# Mutating a minibinder against a putative pre-16S rRNA nuclease

Our target is a putative pre-16S rRNA nuclease from Verrucomicrobiota.

Target sequence: MNAHPPKEEGSGRLLGVDLGSARIGLALSDELGWMAHPLQTLKRSPESAQEIALIASEKKVTTIIVGLPRNMNGTYGPAAEHCQSFAKELRQLTQATVILWDERLTTAAAARRLHETGLNSKQQRSIIDQVAAQQILQDWMDAQSKIEDGR

Starting minibinder: PSEKEFEKLRKEIEEFYEKQRKKFKGNKEYLKKLEEWMEYFKEWLENEEGYFLAKIFLEELRERYR

Structure prediction before any mutation:
């Protein structure tokens, strides 16, 4: 008996989403779910869920991971409510599974990594969103692998 | 980033690629993913935003597949 749930090969790619008020960061996994990479940044609009659903279809995404932000005191506020509403809308527009994932620690890690590249503040916004989405997605993927390895 | 900085990063990516091909020789799944990742680098290095994305991705790969 397997000590962990196996990953399904050929099950499609994963899409990570960092849902912001003005912009949305996107990241994509490789086909076997080994590495997440930055994909693009979208402007937030009433059509955003439809845009993401189309991207997911084009990239053969089977699971979408949406970051669920948490307040500093560990509670969920209006930003989390917006993410939940967005996930509900997105589920109506795609056959991909939509999962909300707690991103409390991933945002701080993304900011640290960007600082280390020397990126100036003028270019930060578009890139930060994609890197945050990458971190959300990679953390999801790592958590599934950790369960499999018992780590 | 200057043209010299782009060329330095291209060289680092090429060195990573060659090192990984030797280290993971015989691992068909990894080598297939490695080729896919190299396509991402190629696309990213066509503009300034991609330069920083490539740097971040390269460092992540180095940490995970030492």
């Amino acid at each position: 008996m397997n000590a962990h749930p196996p990953k399904e090969e050929g099950s499609g790619r994963l899409l990570g989403v960092d849902l912001g008020s003005a912009r949305i960061g996107l990241a994509l996994s490789d086909e076997l779910g080994w590495m997440a990479h930055p994909l693009q940044t979208l402007k937030r609009s009433p059509e955003s869920a439809q845009e993401i659903a189309l991207i997911a279809s084009e990239k053969k995404v089977t699971t979408i991971i949406v970051g669920l932000p948490r307040n500093m005191n560990g509670t969920y506020g209006p930003a989390a409510e917006h993410c939940q509403s967005f996930a509900k809308e997105l589920r109506q527009l795609t056959q991909a599974t939509v999962i909300l994932w707690d991103e409390r620690l991933t945002t701080a890690a993304a900011a640290r990594r960007l600082h280390e590249t020397g990126l100036n503040s003028k270019q930060q916004r578009s890139i930060i969103d994609q890197v945050a989405a990458q971190q959300i997605l990679q953390d999801w993927m790592d958590a599934q692998s950790k369960i499999e390895d018992g780590r | 980033p200057s043209e010299k900085e782009f060329e330095k990063l291209r060289k680092e990516i090429e060195e990573f690629y060659e090192k990984q091909r030797k280290k993971f020789k015989g691992n068909k799944e990894y080598l297939k993913k490695l080729e896919e990742w190299m396509e991402y680098f190629k696309e990213w290095l066509e503009n300034e935003e991609g330069y920083f994305l490539a740097k971040i991705f390269l460092e992540e790969l180095r940490e995970r597949y030492r």

Every structure here is modeled, and every effect on binding is a prediction rather than a measurement.

## K33M

Let's begin in the binder's second helix, where K33 rests against target D30, L32 and W34. With K33M, predicted affinity rises sharply, and this variant becomes our baseline, the design we build on.

Methionine keeps those neighbors and adds target E31. Elsewhere, binder E36 gains a hydrogen bond to the backbone of target E31, and binder E60 gains one to target Q134. Despite the nearby acids, an uncharged chain probably suits the leucine and tryptophan better than lysine, whose charge is costly to shield from water.

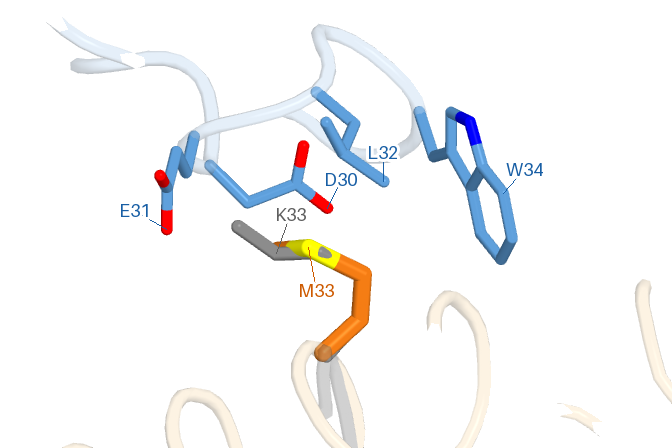
K33M, with the old side chain in gray, the new one in orange, and target D30, E31, L32 and W34 in blue. In every panel, a dashed line is a polar contact in that particular model; the discussion ignores those that don't recur across predictions.

## Y30D, K32L, K55R and F57G

Now take four mutations together. In helix 2, Y30D and K32L replace residues that touch target W34 and pair with target E31, respectively. In helix 3, K55R changes a residue grazing target T117, and F57G removes a ring lying against target M35 and H37.

This variant is predicted to bind far worse, so we leave it. Positions 30 and 55 keep their neighbors, but 32 and 57 lose steady contact. Glycine is a plausible culprit, since it leaves a gap and destabilizes helices, though we cannot separate the mutations.

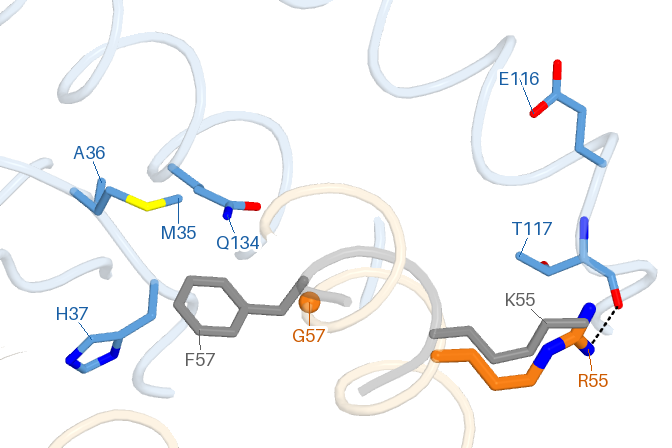
F57G and K55R, with target M35, A36, H37, E116, T117 and Q134.

## Y30F

What about removing only the hydroxyl from binder Y30, beside target W34? Y30F is predicted to be tolerated, without a gain, and we keep tyrosine. Phenylalanine still meets W34, suggesting that the hydroxyl contributes little.

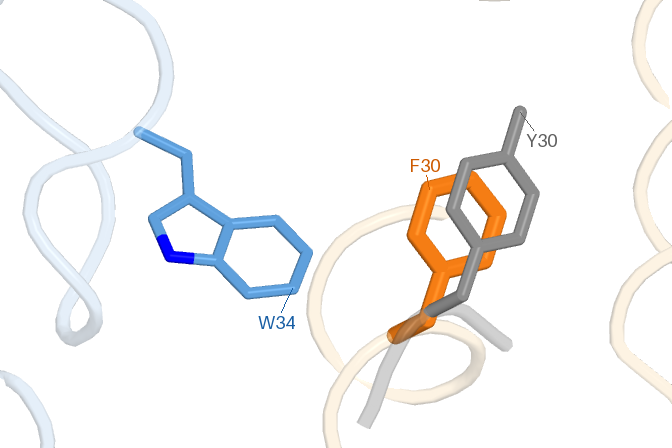
Y30F beside target W34.

## M33L

M33L replaces the methionine nestled among target D30, E31, L32 and W34. Predicted affinity holds about level, and methionine stays. Leucine reaches all of these except E31, so the site seems to accept either medium-sized hydrophobic chain.

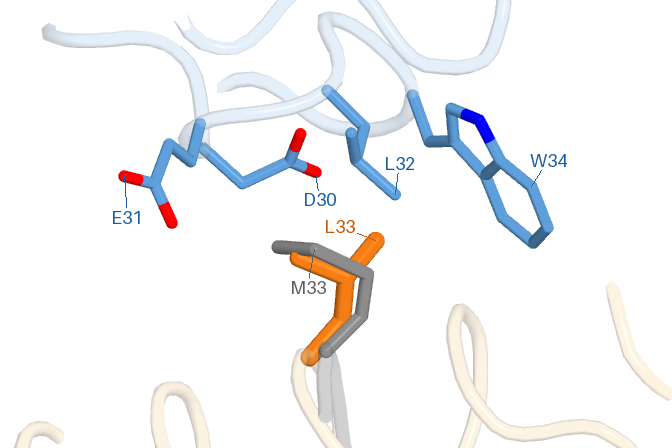
M33L among target D30, E31, L32 and W34.

## E29Y and E36R

Still in helix 2, E29Y changes a neighbor of target L32 and W34. E36R reverses the charge of a residue that forms a salt bridge with target R13, touches target D30, and hydrogen-bonds to the backbone of target E31, close to that residue's negative charge.

The pair is predicted to bind worse and is dropped. Tyrosine keeps the same neighbors, while arginine pairs with target E31, which loses its salt bridge to binder K32. Giving up the link to target R13 may cost more than the new pairing returns, although E29Y could contribute.

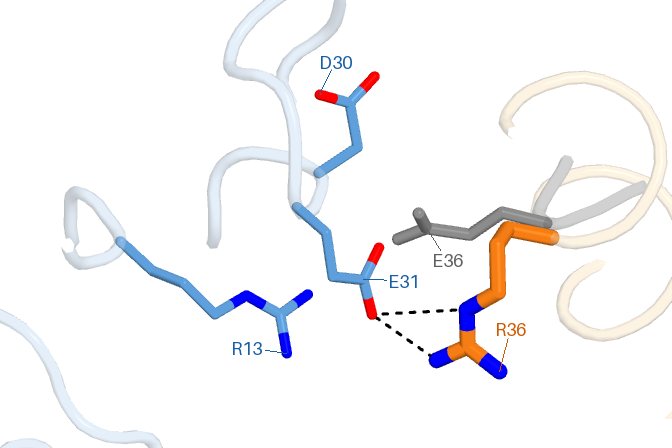
E36R with target R13, D30 and E31.

## E29F and Y40Q

E29F revisits the position beside target L32 and W34, while Y40Q replaces a helix 2 ring resting on target H37. Predicted binding is about the same, and the baseline stands.

Glutamine still touches H37, so a ring seems dispensable there. Phenylalanine keeps target L32 but trades W34 for target K7, E8 and E9. Binder Y30 and W37 also leave W34, so gains and losses may cancel.

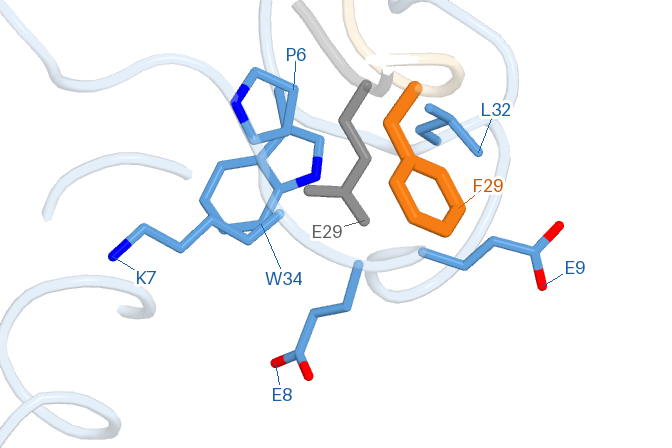
E29F with target P6, K7, E8, E9, L32 and W34.

## E48D

Over in helix 3, E48D shortens a side chain that hydrogen-bonds to target Q123. Predicted affinity hardly moves, and we retain glutamate. Aspartate makes no lasting contact, which suggests that the bond is worth little.

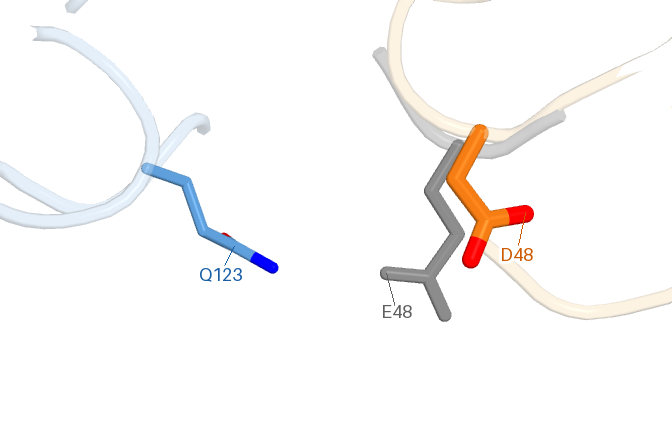
E48D near target Q123.

## E36W, W44R, E49R and L53F

Here E36W replaces the partner of target R13, and W44R replaces a helix 2 ring against target H37 and P38. In helix 3, E49R alters a residue contacting target S126 and I127, and L53F enlarges one touching target P38 and I127.

The combination is predicted to be severely damaging, and we discard it. The binder cannot be placed reliably, so contacts offer no explanation. Added bulk and positive charge are both suspects.

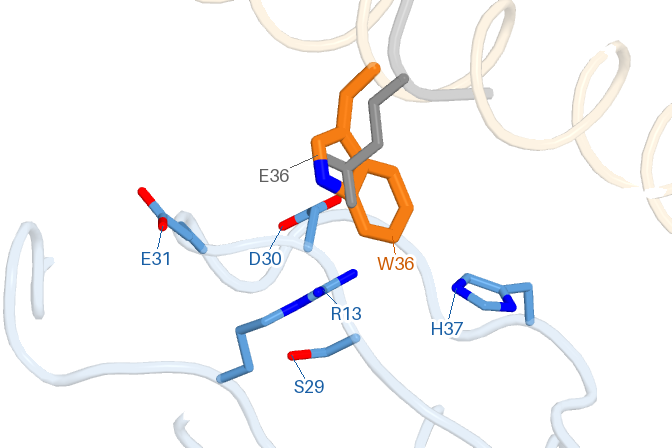
E36W with target R13, S29, D30, E31 and H37.

## Y40I and L53Q

Y40I puts a branched chain where tyrosine meets target H37, and L53Q puts an amide where leucine meets target P38 and I127. Predicted affinity rises, and both mutations enter the baseline.

Isoleucine maintains the H37 contact. Glutamine stays against P38 and hydrogen-bonds to target Q130 and the backbone of target L39, while binder E63 gains a salt bridge to target R113. An amide can satisfy polar groups that leucine cannot, which may explain the gain, though neither mutation is tested alone.

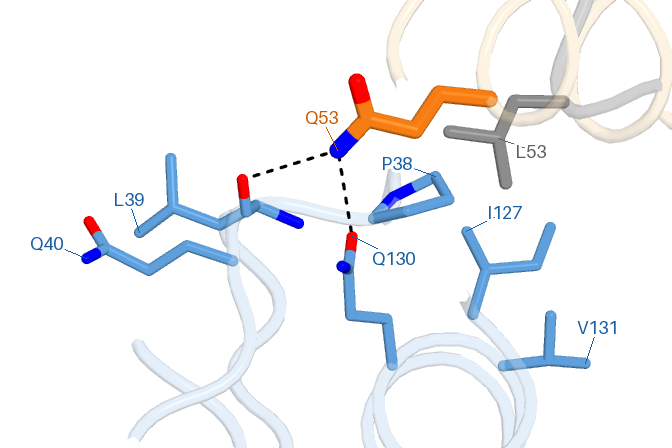
L53Q with target P38, L39, Q40, I127, Q130 and V131.

## E36Q, F52L, L61K and E63D

E36Q neutralizes the partner of target R13. Along helix 3, F52L changes the ring against target L119, Q123 and I127, L61K charges a neighbor of target M35, and E63D shortens the acid paired with target R113.

Predicted affinity falls steeply, and none is kept. With no trustworthy bound arrangement, we can only suspect the lost charge at binder position 36 or the lysine introduced at a hydrophobic contact.

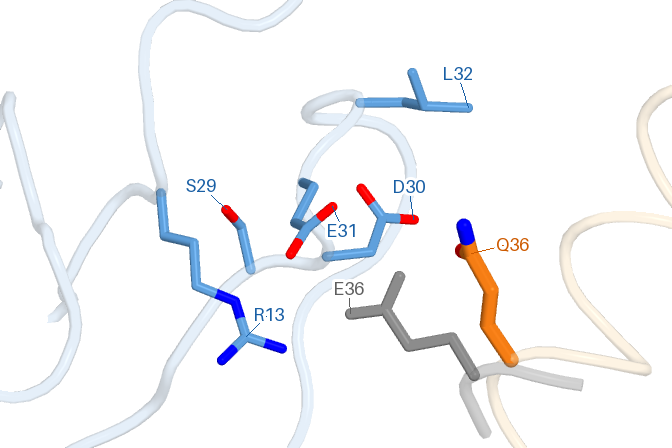
E36Q with target R13, S29, D30, E31 and L32.

## Y65F

In the binder's terminal loop, Y65F trims a tyrosine that touches target M35. The mutation is predicted to be neutral, so tyrosine remains. Phenylalanine reaches both W34 and M35 on the target, a reminder that an added contact need not improve predicted binding.

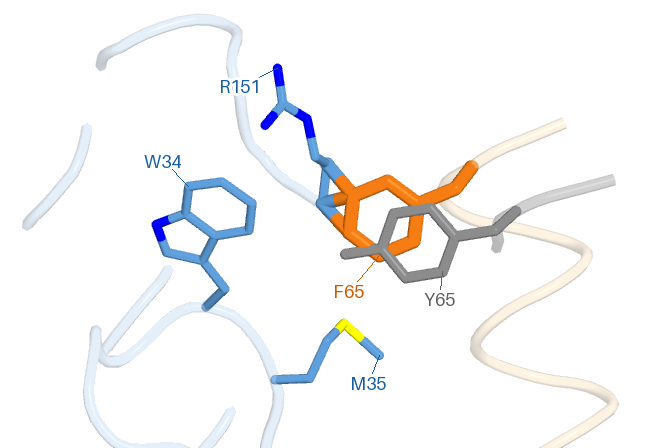
Y65F with target W34, M35 and R151.

## F57E

F57E puts an acid in place of the helix 3 ring covering target M35 and H37. This variant is predicted to bind much worse, and we keep phenylalanine.

The binder now sits differently, with glutamate only brushing target V131 and Q134. Because this mutation comes alone, we can infer that the ring helps anchor the binder and that a charged chain is a poor substitute.

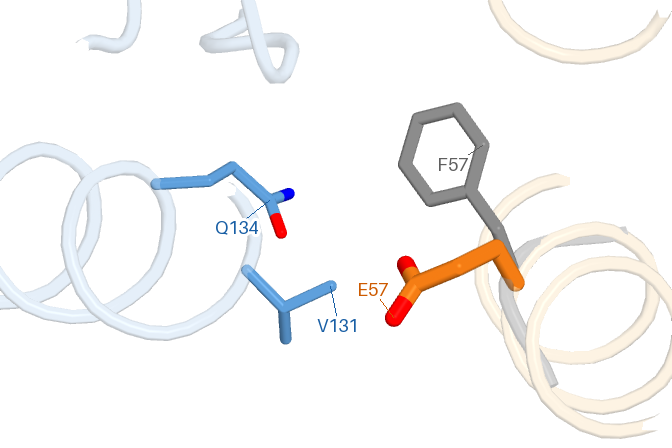
F57E near target V131 and Q134, with the old binder overlaid on the new pose.

## Q53D

Binder Q53 touches target P38 and hydrogen-bonds to target Q130 and the L39 backbone. With Q53D, predicted affinity falls a long way, so glutamine stays.

Aspartate makes neither bond and merely skims target P38, I127 and Q130. It is shorter, charged and lacks the amide's hydrogen-bond donor, so both reach and chemistry probably matter.

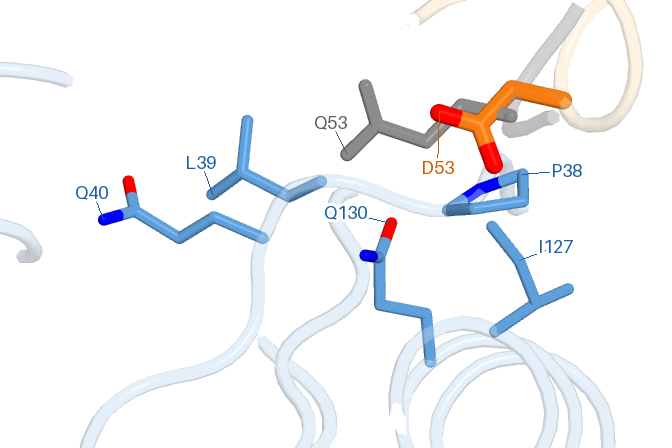
Q53D with target P38, L39, Q40, I127 and Q130.

## F52V

F52V shrinks the side chain lying across target L119, Q123 and I127. It is predicted to be tolerated, with no advantage, and the baseline is unchanged. Valine reaches the same residues, so this patch apparently does not require a ring.

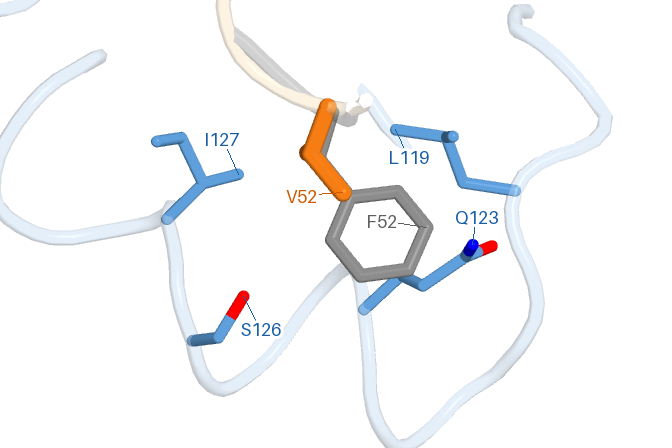
F52V with target L119, Q123, S126 and I127.

## Y30F, K32R, W44M and E60S

In helix 2, we combine Y30F beside target W34, K32R at the salt bridge to target E31, and W44M against target H37 and P38. In helix 3, E60S replaces an acid that pairs with target R113 and hydrogen-bonds to target Q134.

The set is predicted to be advantageous and becomes the baseline. Phenylalanine and arginine preserve their positions' contacts, methionine keeps H37, and serine hydrogen-bonds to both R113 and Q134. Binder I56 now reaches target P38, and binder W37 regains target W34.

Smaller side chains may let the helices settle more snugly. Y30F alone makes little difference on an earlier baseline, but we cannot assign the credit here.

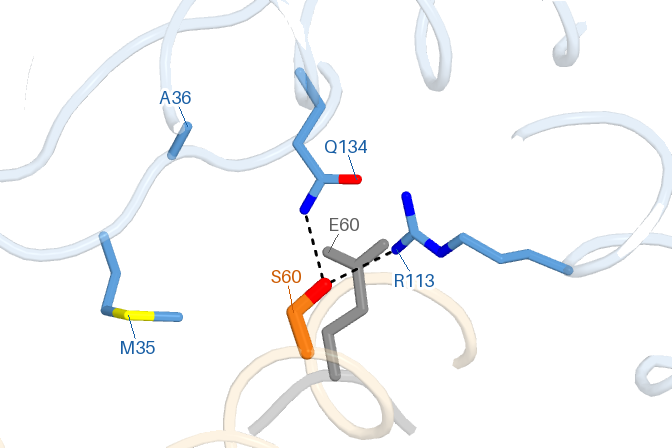
E60S with target M35, A36, R113 and Q134.

## M33Y and Y65L

M33Y introduces a ring where methionine meets target D30, L32 and W34, while Y65L removes one beside target M35. The variant is predicted to bind worse, and we set it aside.

Tyrosine retains only target L32, leucine shifts to target W34, and binder E29 and F30 lose their hold on W34. The rigid ring may crowd this patch, although the loop mutation could share the blame.

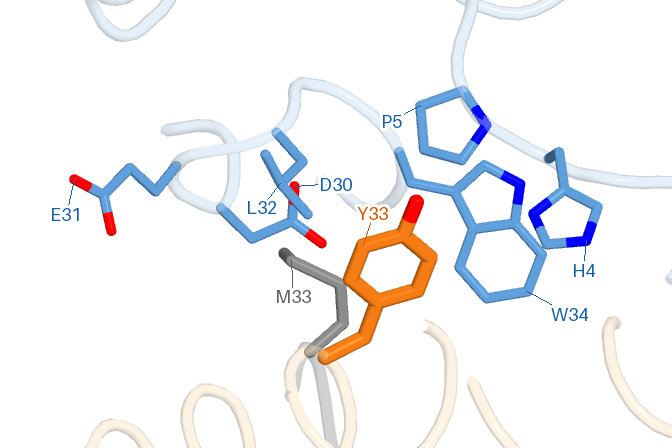
M33Y with target H4, P5, D30, E31, L32 and W34.

## F30I, W37I, Q53W and E59A

F30I changes a neighbor of target W34. W37I removes a helix 2 ring that hydrogen-bonds to target D30 and touches target W34 and M35. Q53W replaces the amide linking target L39 and Q130, and E59A trims a helix 3 residue in faint contact with target R113.

Together they are predicted to be highly damaging, and we keep the baseline. No dependable complex emerges to explain why, though crowding at binder position 53 and loss of the ring at 37 are reasonable guesses.

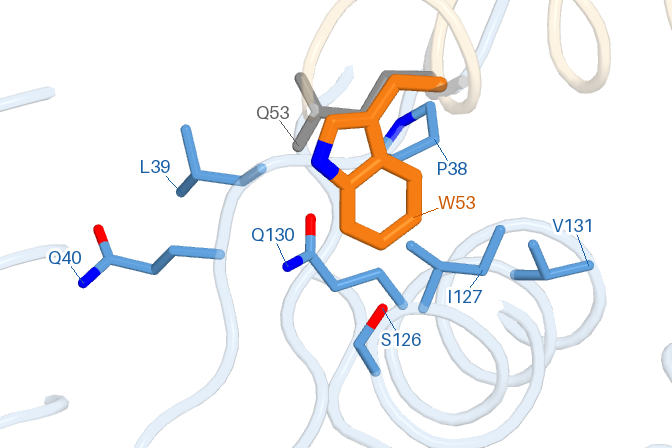
Q53W with target P38, L39, Q40, S126, I127, Q130 and V131.

## F52V on the current baseline

We return to F52V, with the ring now touching target L119 and Q123. Predicted affinity is again about unchanged, and phenylalanine stays. Valine keeps both contacts and picks up target I127 as binder Q53 loses it, perhaps an even exchange.

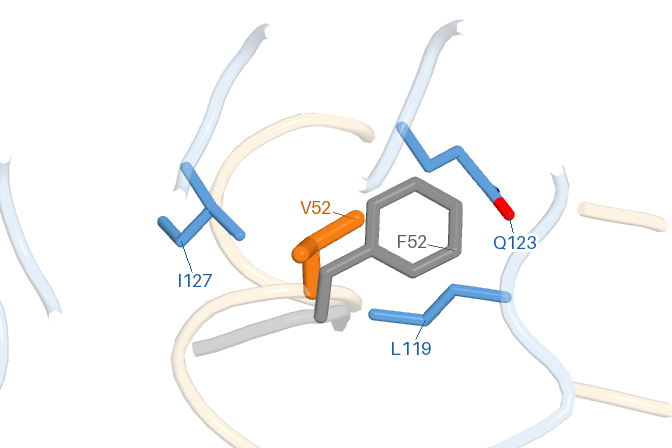
F52V with target L119, Q123 and I127.

## Y30F, K32R, K33M, Y40I, W44M, L53Q and E60S together

Our best design carries these seven mutations. It is predicted to bind far better than the start, and its interface is modeled with confidence.

Final sequence: PSEKEFEKLRKEIEEFYEKQRKKFKGNKEFLRMLEEWMEIFKEMLENEEGYFQAKIFLESLRERYR

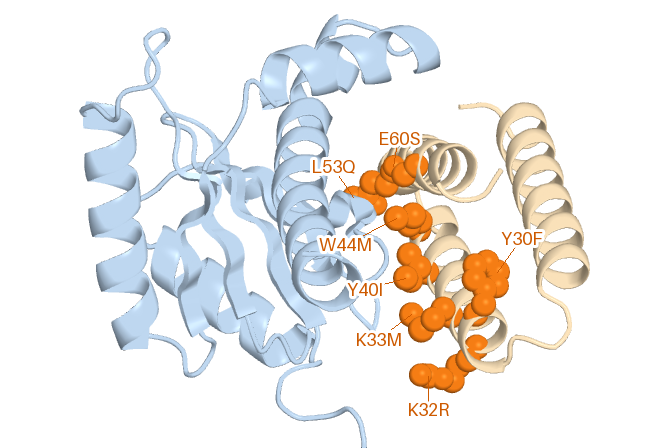
The whole final complex, with the target in pale blue, the binder in pale orange, and side chains that differ from the start as orange spheres.

So what does this target want? On binder helix 2, the predictions favor methionine or leucine at 33, against target L32 and W34, with either tyrosine or phenylalanine at 30. They also seem to favor retaining binder E36 opposite target R13 and binder W37 against target D30, W34 and M35, although that evidence comes from combined mutations.

On helix 3, they favor phenylalanine at 57 over target M35 and H37, and glutamine at 53 to link the target's L39 backbone with Q130. The best design also has leucine at 61 against target M35 and a small polar serine at 60 between target R113 and Q134, neither tested alone. Binder positions 40, 44, 48 and 52 appear to accept smaller side chains.

Above all, the predictions argue against lysine at 33, aspartate at 53 and glutamate at 57. More tentatively, they discourage bulky rings at 33 or 53, glycine at 57, and giving up the acid at 36.